The target is the bacterial ribonuclease VapC: MGSCDGADRKNSSPRTRLECPAGGWSRPQVIYLLDTNIVIYFLRGASPALTQRVLNSTAEDLAISTISAGELLYGLSRLPSSRRAKQLDQQLNALLAAIKVQPLPVEAASHYGVIKAALDSSGTPIGGNDLWIAAHALAGNMTLVTHNTRAFDRVPGLKIDNWV

The starting binder is a nanobody, numbered sequentially along its chain: QVQLVESGGSLVQPGGSLRLSCAASGRTDLIFAMGWFRQAPGKEREFVAAIILISGSTNYADSAKGRFTLSRDNTKNTVYLQMNSLKPDDTAVYYCAAPTFFSGLSNPSSYDYWGQGTQVTVSS

A model of the two together, with the target as the first chain:
């Protein structure tokens, strides 16, 4: 039977999830990559439209880049000690455990190089992490969800949406 | 590791009000949101409302909008569902739940932690 539903598969002690054999089936593709500021807007409750869109989305369709996870954790690490900062720490870490964090794929490197060369040539650069996030979205054929549409509109081939 | 305990379910007349509570205990550091679902006899469990604990932002099913208000008290690890203008169609067991996924919070499959439920009955 080559299915993922085998009898009692204890395949890895700490995890019970089974990967199908090569050539069996593949996971659903991520559709939307949320940029760092969208996650911050969501956590702050700054946009009811964003909140509703995220809460009603299929969880498998959404992800953030490792780049954004790093930016969020940096922002948390800078907070002065307080009871509120501890609560934000706990809730942000719970959220990061619940959201799909996509590692930056090797294919993003060629998108990064091409985009950076083109934007530098035209005198319209974008920030380094934003450029990596754009390259990540292109490499994964994902729509980038961002409130900063002006910066990202300059990236050729990038699909952009704004849920704010 | 997370325990959820609902309370406040009761028999009420149509047009009445009722406030449900859900207290979380254990590893409450693992939860970022909480939701309410309900199940009437013979029906599937349906979404009522969800709240993001850090911000207080909420989302409601259409059947709840305008009548139900979900709020939280993070110091008590508790969420409250205020239900006003109750109708016989609101009769159900109400469940509190906490998700393991960032999104899809209107879908019961996004939730790993469930309370045992509290009965709400609306009849004259």

The site is mostly helical, with hydrophobic target residues such as F42, L55 and L95 beside a loop carrying S57 and L62. All structures and binding effects here are computed rather than measured. Each variant is compared with the template, the best design so far.

## Positions 52, 58 and 104

Binder I52 packs against target F42 and L55, binder T58 grazes target T51 and L55, and binder G104 forms a backbone hydrogen bond with target S57. Which way does binding move with I to V at position 52, T to P at 58 and G to F at 104?

Sharply downward, the prediction says. No reliable pose emerges, and the three substitutions cannot be judged separately.

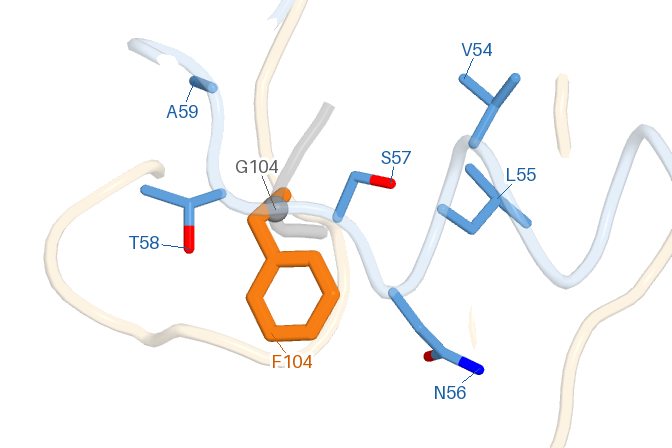
G to F at 104, overlaid on the template's pose near target V54 to A59, with the old side chain gray, the new one orange and target residues blue. Only one of the repeated predictions is pictured each time, with dashes for its possible hydrogen bonds; the text counts only contacts that most of the models share.

## Proline at 52

True or false: I to P at position 52, the CDR2 residue against target F42 and L55, strengthens binding?

False; predicted binding gets much weaker, with no dependable pose. Proline probably gives up hydrophobic reach while constraining the backbone.

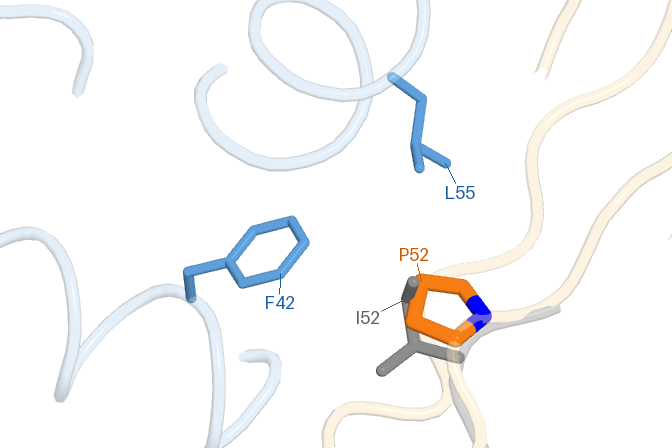
I to P at 52, overlaid on the template's pose beside target F42 and L55.

## Two serines

Binder S55 rests on target R44, and binder S103 on target V54 and L62. Could S to Q at position 55 and S to T at 103 tighten the hold?

No, the modelled hold is far looser and the pose uncertain. Both side chains grow, so either might crowd the interface.

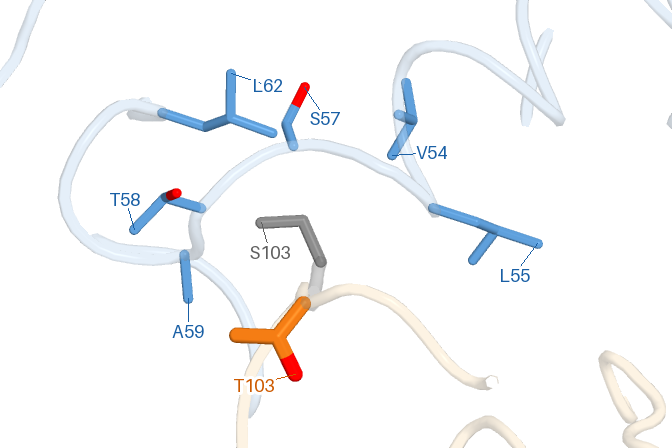
S to T at 103, near target V54, S57, A59 and L62.

## Positions 54, 101 and 106

Binder I54 contacts target L43, L88 and Q91, hydrogen-bonding to Q91 through its backbone. Binder F101 sits on target A59, and binder S106 brushes target L55 and N56. Are I to F at position 54, F to V at 101 and S to I at 106 likely to strengthen binding?

Yes, the prediction improves, and all three enter the template. Binder F54 packs on target F42, L43 and Q91, without the L88 contact or the hydrogen bond, while positions 101 and 106 keep their partners. Elsewhere, binder F32 loses target A94 and L95, and binder F102 loses target L34. Aromatic packing on F42 may help, but no substitution is isolated.

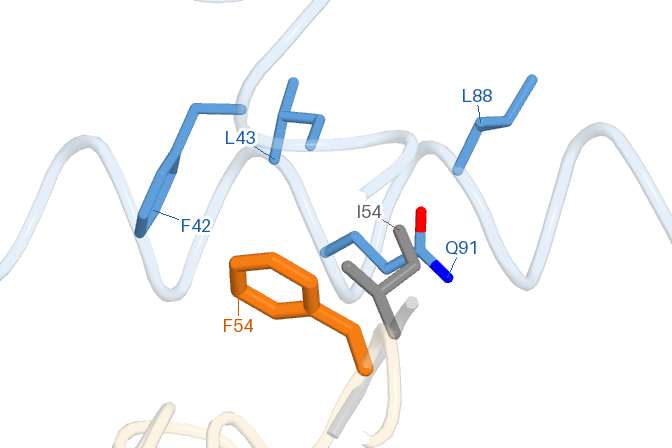
I to F at 54, among target F42, L43, L88 and Q91.

## Valine at 105

Binder L105 both packs on target L55 and shares a backbone hydrogen bond with it. Does L to V at position 105 send binding up, down or flat?

Down, by the computation, and the pose becomes uncertain. Valine is shorter and branches beside the backbone, which may compromise both interactions.

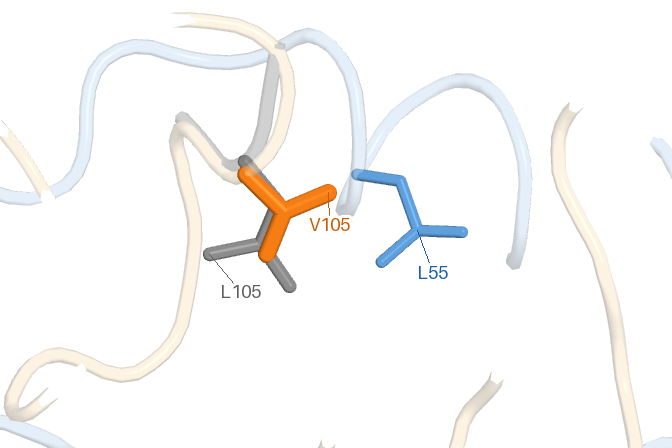
L to V at 105, beside target L55.

## Positions 32, 54 and 100

Binder F32 contacts target A98, binder F54 covers target F42, L43 and Q91, and binder T100 skims target A97 and A98. What direction does binding take with F to I at position 32, F to H at 54 and T to Y at 100?

Predicted binding deteriorates steeply, leaving no trustworthy pose. Losing two phenyl rings from a hydrophobic surface could explain it, as could the added bulk at 100.

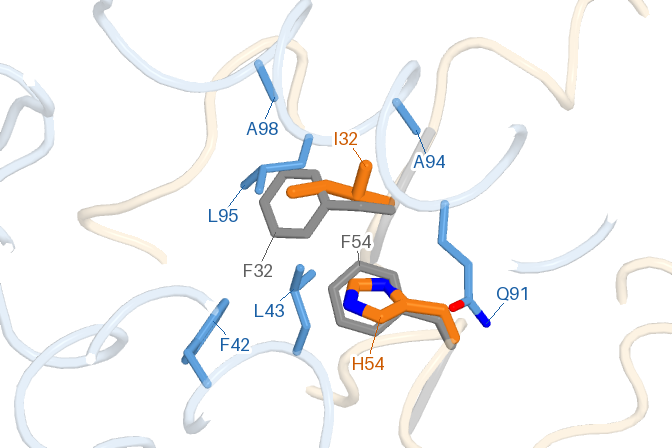
F to H at 54 and F to I at 32, near target F42, L43, Q91 and A98.

## Glycine at 103

Binder S103 now packs on target V54 and S57 and hydrogen-bonds to the backbone of target A59. True or false: S to G at position 103 strengthens binding?

True, predicted binding improves greatly, and this becomes the template. The glycine itself only grazes the target. However, binder D29 gains contact with target Q90, binder F32 reaches target F42, and the binder's I31 backbone bonds to target Q91. Hydrogen bonds from binder N59 to target N56 and binder G104 to target L55 disappear. Removing the side chain may let CDR3 bend so that the whole binder seats better.

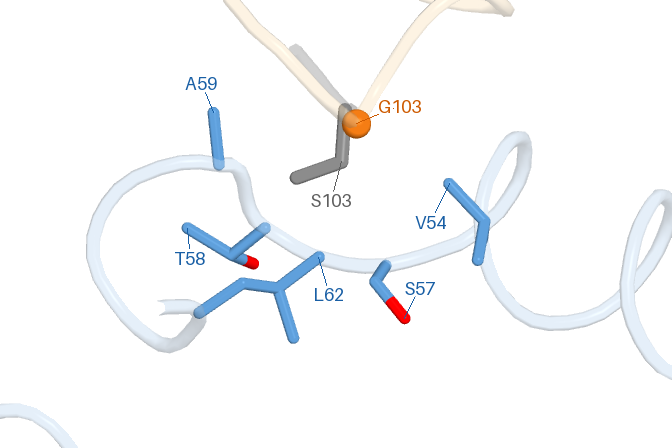
S to G at 103, near target V54, S57, A59 and L62.

## Two tyrosines

Binder F32 lies against target F42, A94, L95 and A98, and binder N59 against target L55. Could F to Y at position 32 and N to Y at 59 give a tighter hold?

Yes, the modelled hold is tighter, and both join the template. Binder Y32 keeps only target F42 and A98, and CDR1's newly gained links to target Q90 and Q91 vanish. Binder Y59 spreads over target Q52, L55 and N56, hydrogen-bonding to N56. A ring with a hydroxyl plausibly suits this partly polar patch, though the credit cannot be divided.

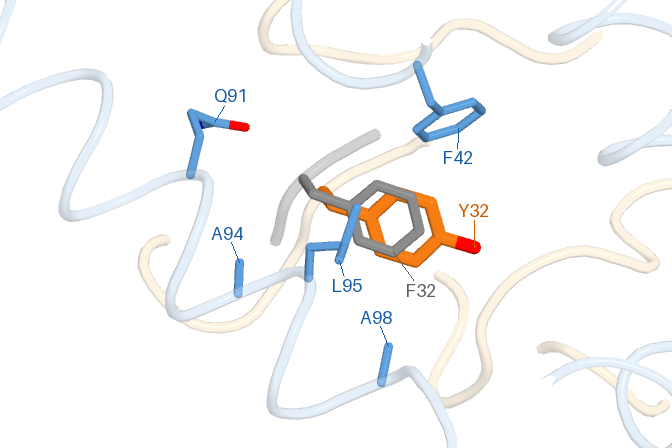
F to Y at 32, near target F42, A94, L95 and A98.

## Glutamate at 29

Binder D29 now makes only glancing contact with target Q90 and A94. Is D to E at position 29 likely to strengthen binding?

No, it is predicted to be neutral, so the template stays. Glutamate keeps the charge and remains just as peripheral.

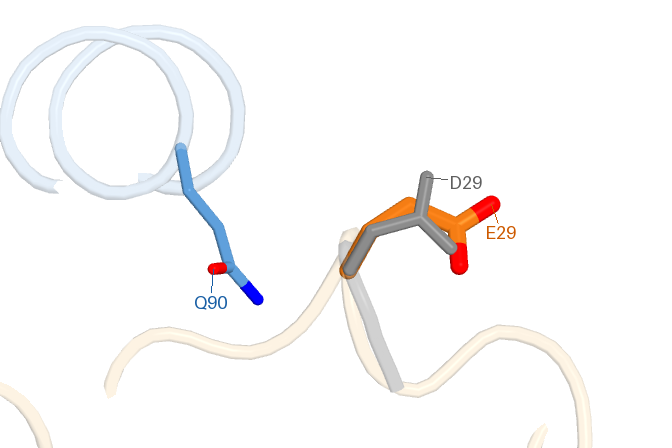
D to E at 29, beside target Q90.

## Positions 57 and 59

Binder S57 brushes target G45 and T51, while binder Y59 contacts target Q52, L55 and N56. Up, down or flat for S to K at position 57 with Y to W at 59?

Far down, in the prediction. The lysine packs on target G45, and the tryptophan keeps target Q52 and L55 but loses N56 and its hydrogen bond. That loss may matter, though the new charge could also contribute.

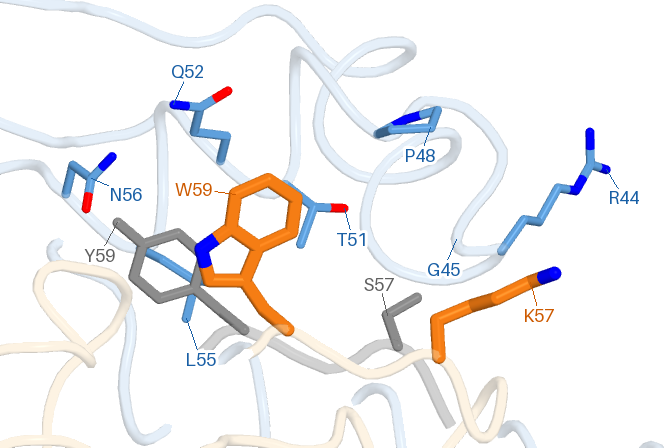
Y to W at 59 and S to K at 57, near target G45, Q52, L55 and N56.

## Phenylalanine at 104

Binder G104 now makes backbone hydrogen bonds with target V54 and S57. Which way does G to F at position 104, on its own, move binding?

Steeply downward, as computed, with no credible pose. Where two backbones meet this closely, there is probably no room for a ring.

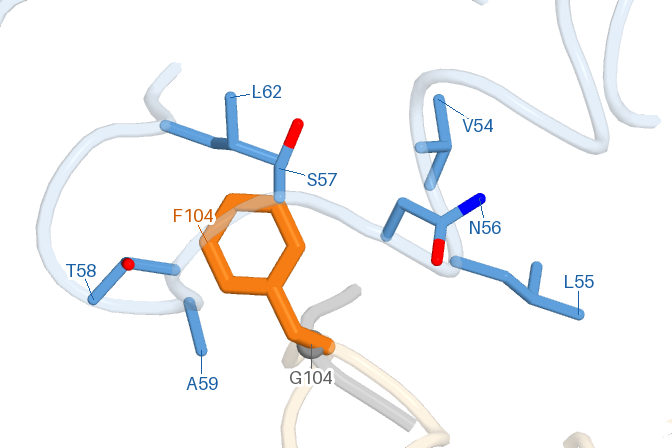
G to F at 104, overlaid on the template's pose near target V54 to A59 and L62.

## Positions 52, 102 and 104

Binder I52 touches target F42, and binder G104 bonds to target V54 and S57. Binder F102 nestles among target L34, F42, V54, L62, L95, A98 and I99. True or false: I to V at position 52, F to L at 102 and G to D at 104 strengthen binding?

False; predicted binding is much weaker. The valine trades target F42 for L55, the leucine misses target L34 and L62, and the aspartate's backbone bonds to target L55 and S57. Binder Y32 also loses target F42, and binder Y59 loses target L55. An underfilled pocket and a shifted loop are both plausible causes.

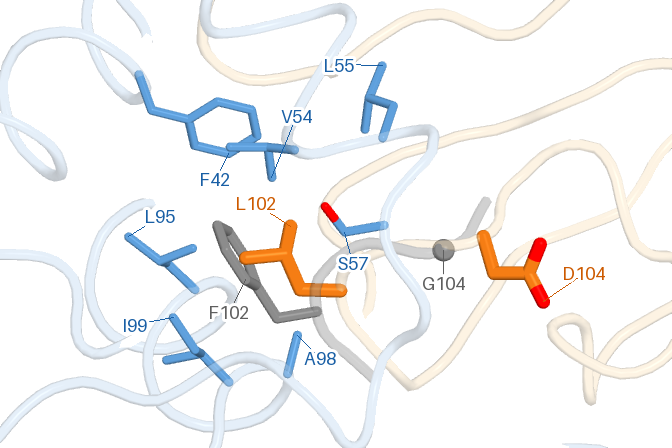
F to L at 102 and G to D at 104, near target F42, V54, S57, L95 and I99.

## Positions 102 and 110

Binder F102 fills that hydrophobic pocket and shares a backbone hydrogen bond with target A98, while binder S110 skims target A59. Could F to S at position 102 and S to A at 110 tighten the hold?

No, a far looser hold is predicted, without a reliable pose. Emptying the pocket seems the likelier cause, although neither substitution is tested alone.

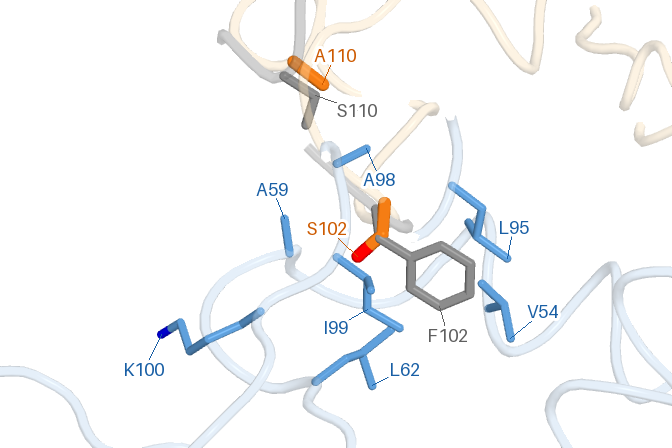
F to S at 102 and S to A at 110, near target V54, A59, L62, L95 and I99.

## Positions 30 and 104

Binder L30 grazes target A94, and binder G104 pairs with the backbone of target V54 and S57. Are L to R at position 30 and G to T at 104 likely to strengthen binding?

No, they are expected to weaken it greatly. The arginine stays peripheral, while the threonine presses on target S57, keeping that hydrogen bond but losing the one to V54. Binder Y32 slips off target F42, and binder F102 off target L34. A side chain at 104 may be prying the surfaces apart.

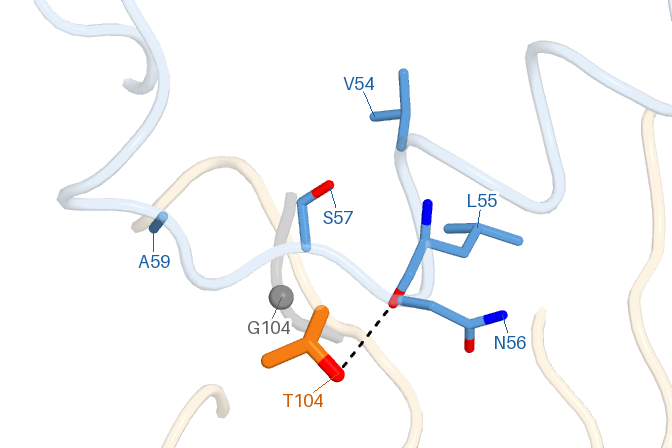
G to T at 104, near target V54, L55, N56 and S57.

## Leucine at 52

Binder I52 rests on target F42. Does I to L at position 52 send binding up, down or flat?

Flat, by the prediction, and the template keeps isoleucine. Leucine also packs on target F42, suggesting that an aliphatic side chain of this size suffices.

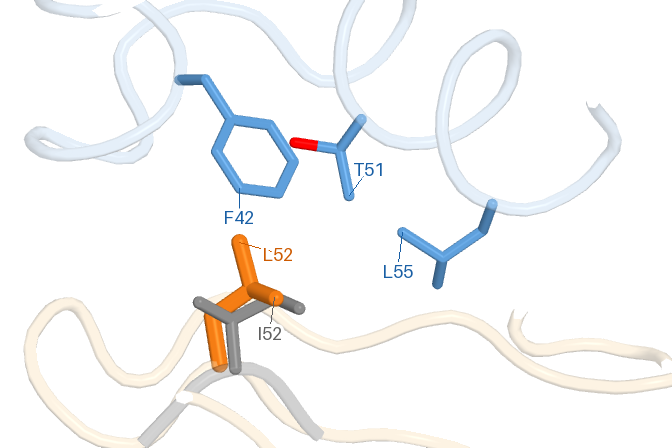
I to L at 52, near target F42, T51 and L55.

## Leucine at 110

Binder S110 lies at the edge of the interface, just brushing target A59. What direction does binding take with S to L at position 110?

Downward, in the model. Leucine makes the same faint contact, so the contacts do not explain the decline.

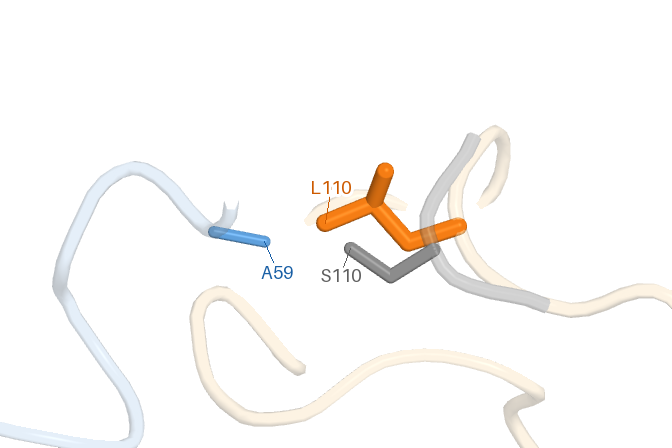
S to L at 110, beside target A59.

## Positions 52 and 104

Binder I52 contacts target F42, and binder G104 bonds to the backbone of target V54 and S57. True or false: I to Y at position 52 with G to W at 104 strengthens binding?

False; predicted binding falls sharply and the pose is unresolved. Tryptophan probably meets the same crowding as phenylalanine at 104, leaving the tyrosine's effect unknown.

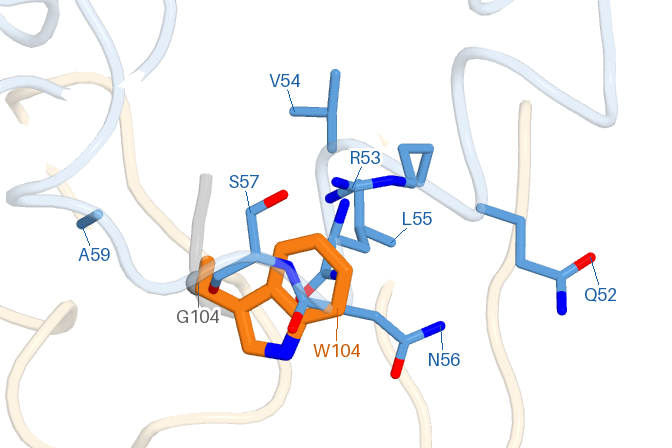
G to W at 104, overlaid on the template's pose near target V54, L55, N56 and S57.

## What this target wants

The best design carries Y32, F54, Y59, V101, G103 and I106. It has a confidently modelled interface and is predicted to bind far better than the start.

Its sequence is: QVQLVESGGSLVQPGGSLRLSCAASGRTDLIYAMGWFRQAPGKEREFVAAIILFSGSTYYADSAKGRFTLSRDNTKNTVYLQMNSLKPDDTAVYYCAAPTVFGGLINPSSYDYWGQGTQVTVSS

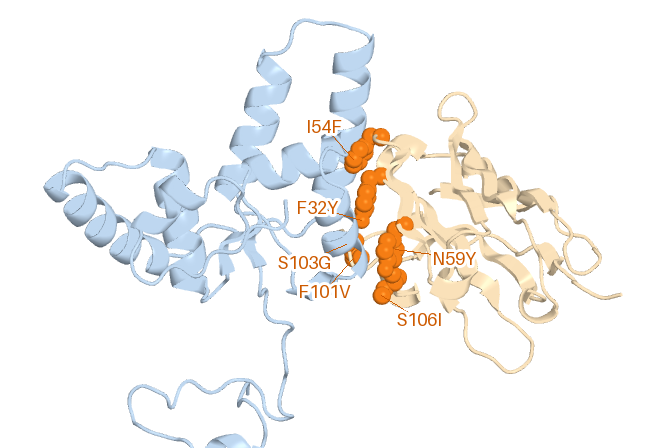
The final complex, with the target pale blue, the binder pale orange and side chains that differ from the start as orange spheres.

The predictions favor a large hydrophobic ring at binder position 102, filling the pocket lined by target L34, F42, V54, L62, L95 and I99. Next along CDR3, they favor glycines at 103 and 104, where the loop runs close to the target backbone, then leucine at 105 against target L55.

Around target F42, isoleucine or leucine suits binder position 52. The best design adds aromatics at 32 and 54, plus a tyrosine at 59 that hydrogen-bonds to target N56, though these gains all come in combination with other substitutions.

The predictions argue against any side chain at 104, smaller residues at 102, proline at 52, valine at 105 and leucine at 110.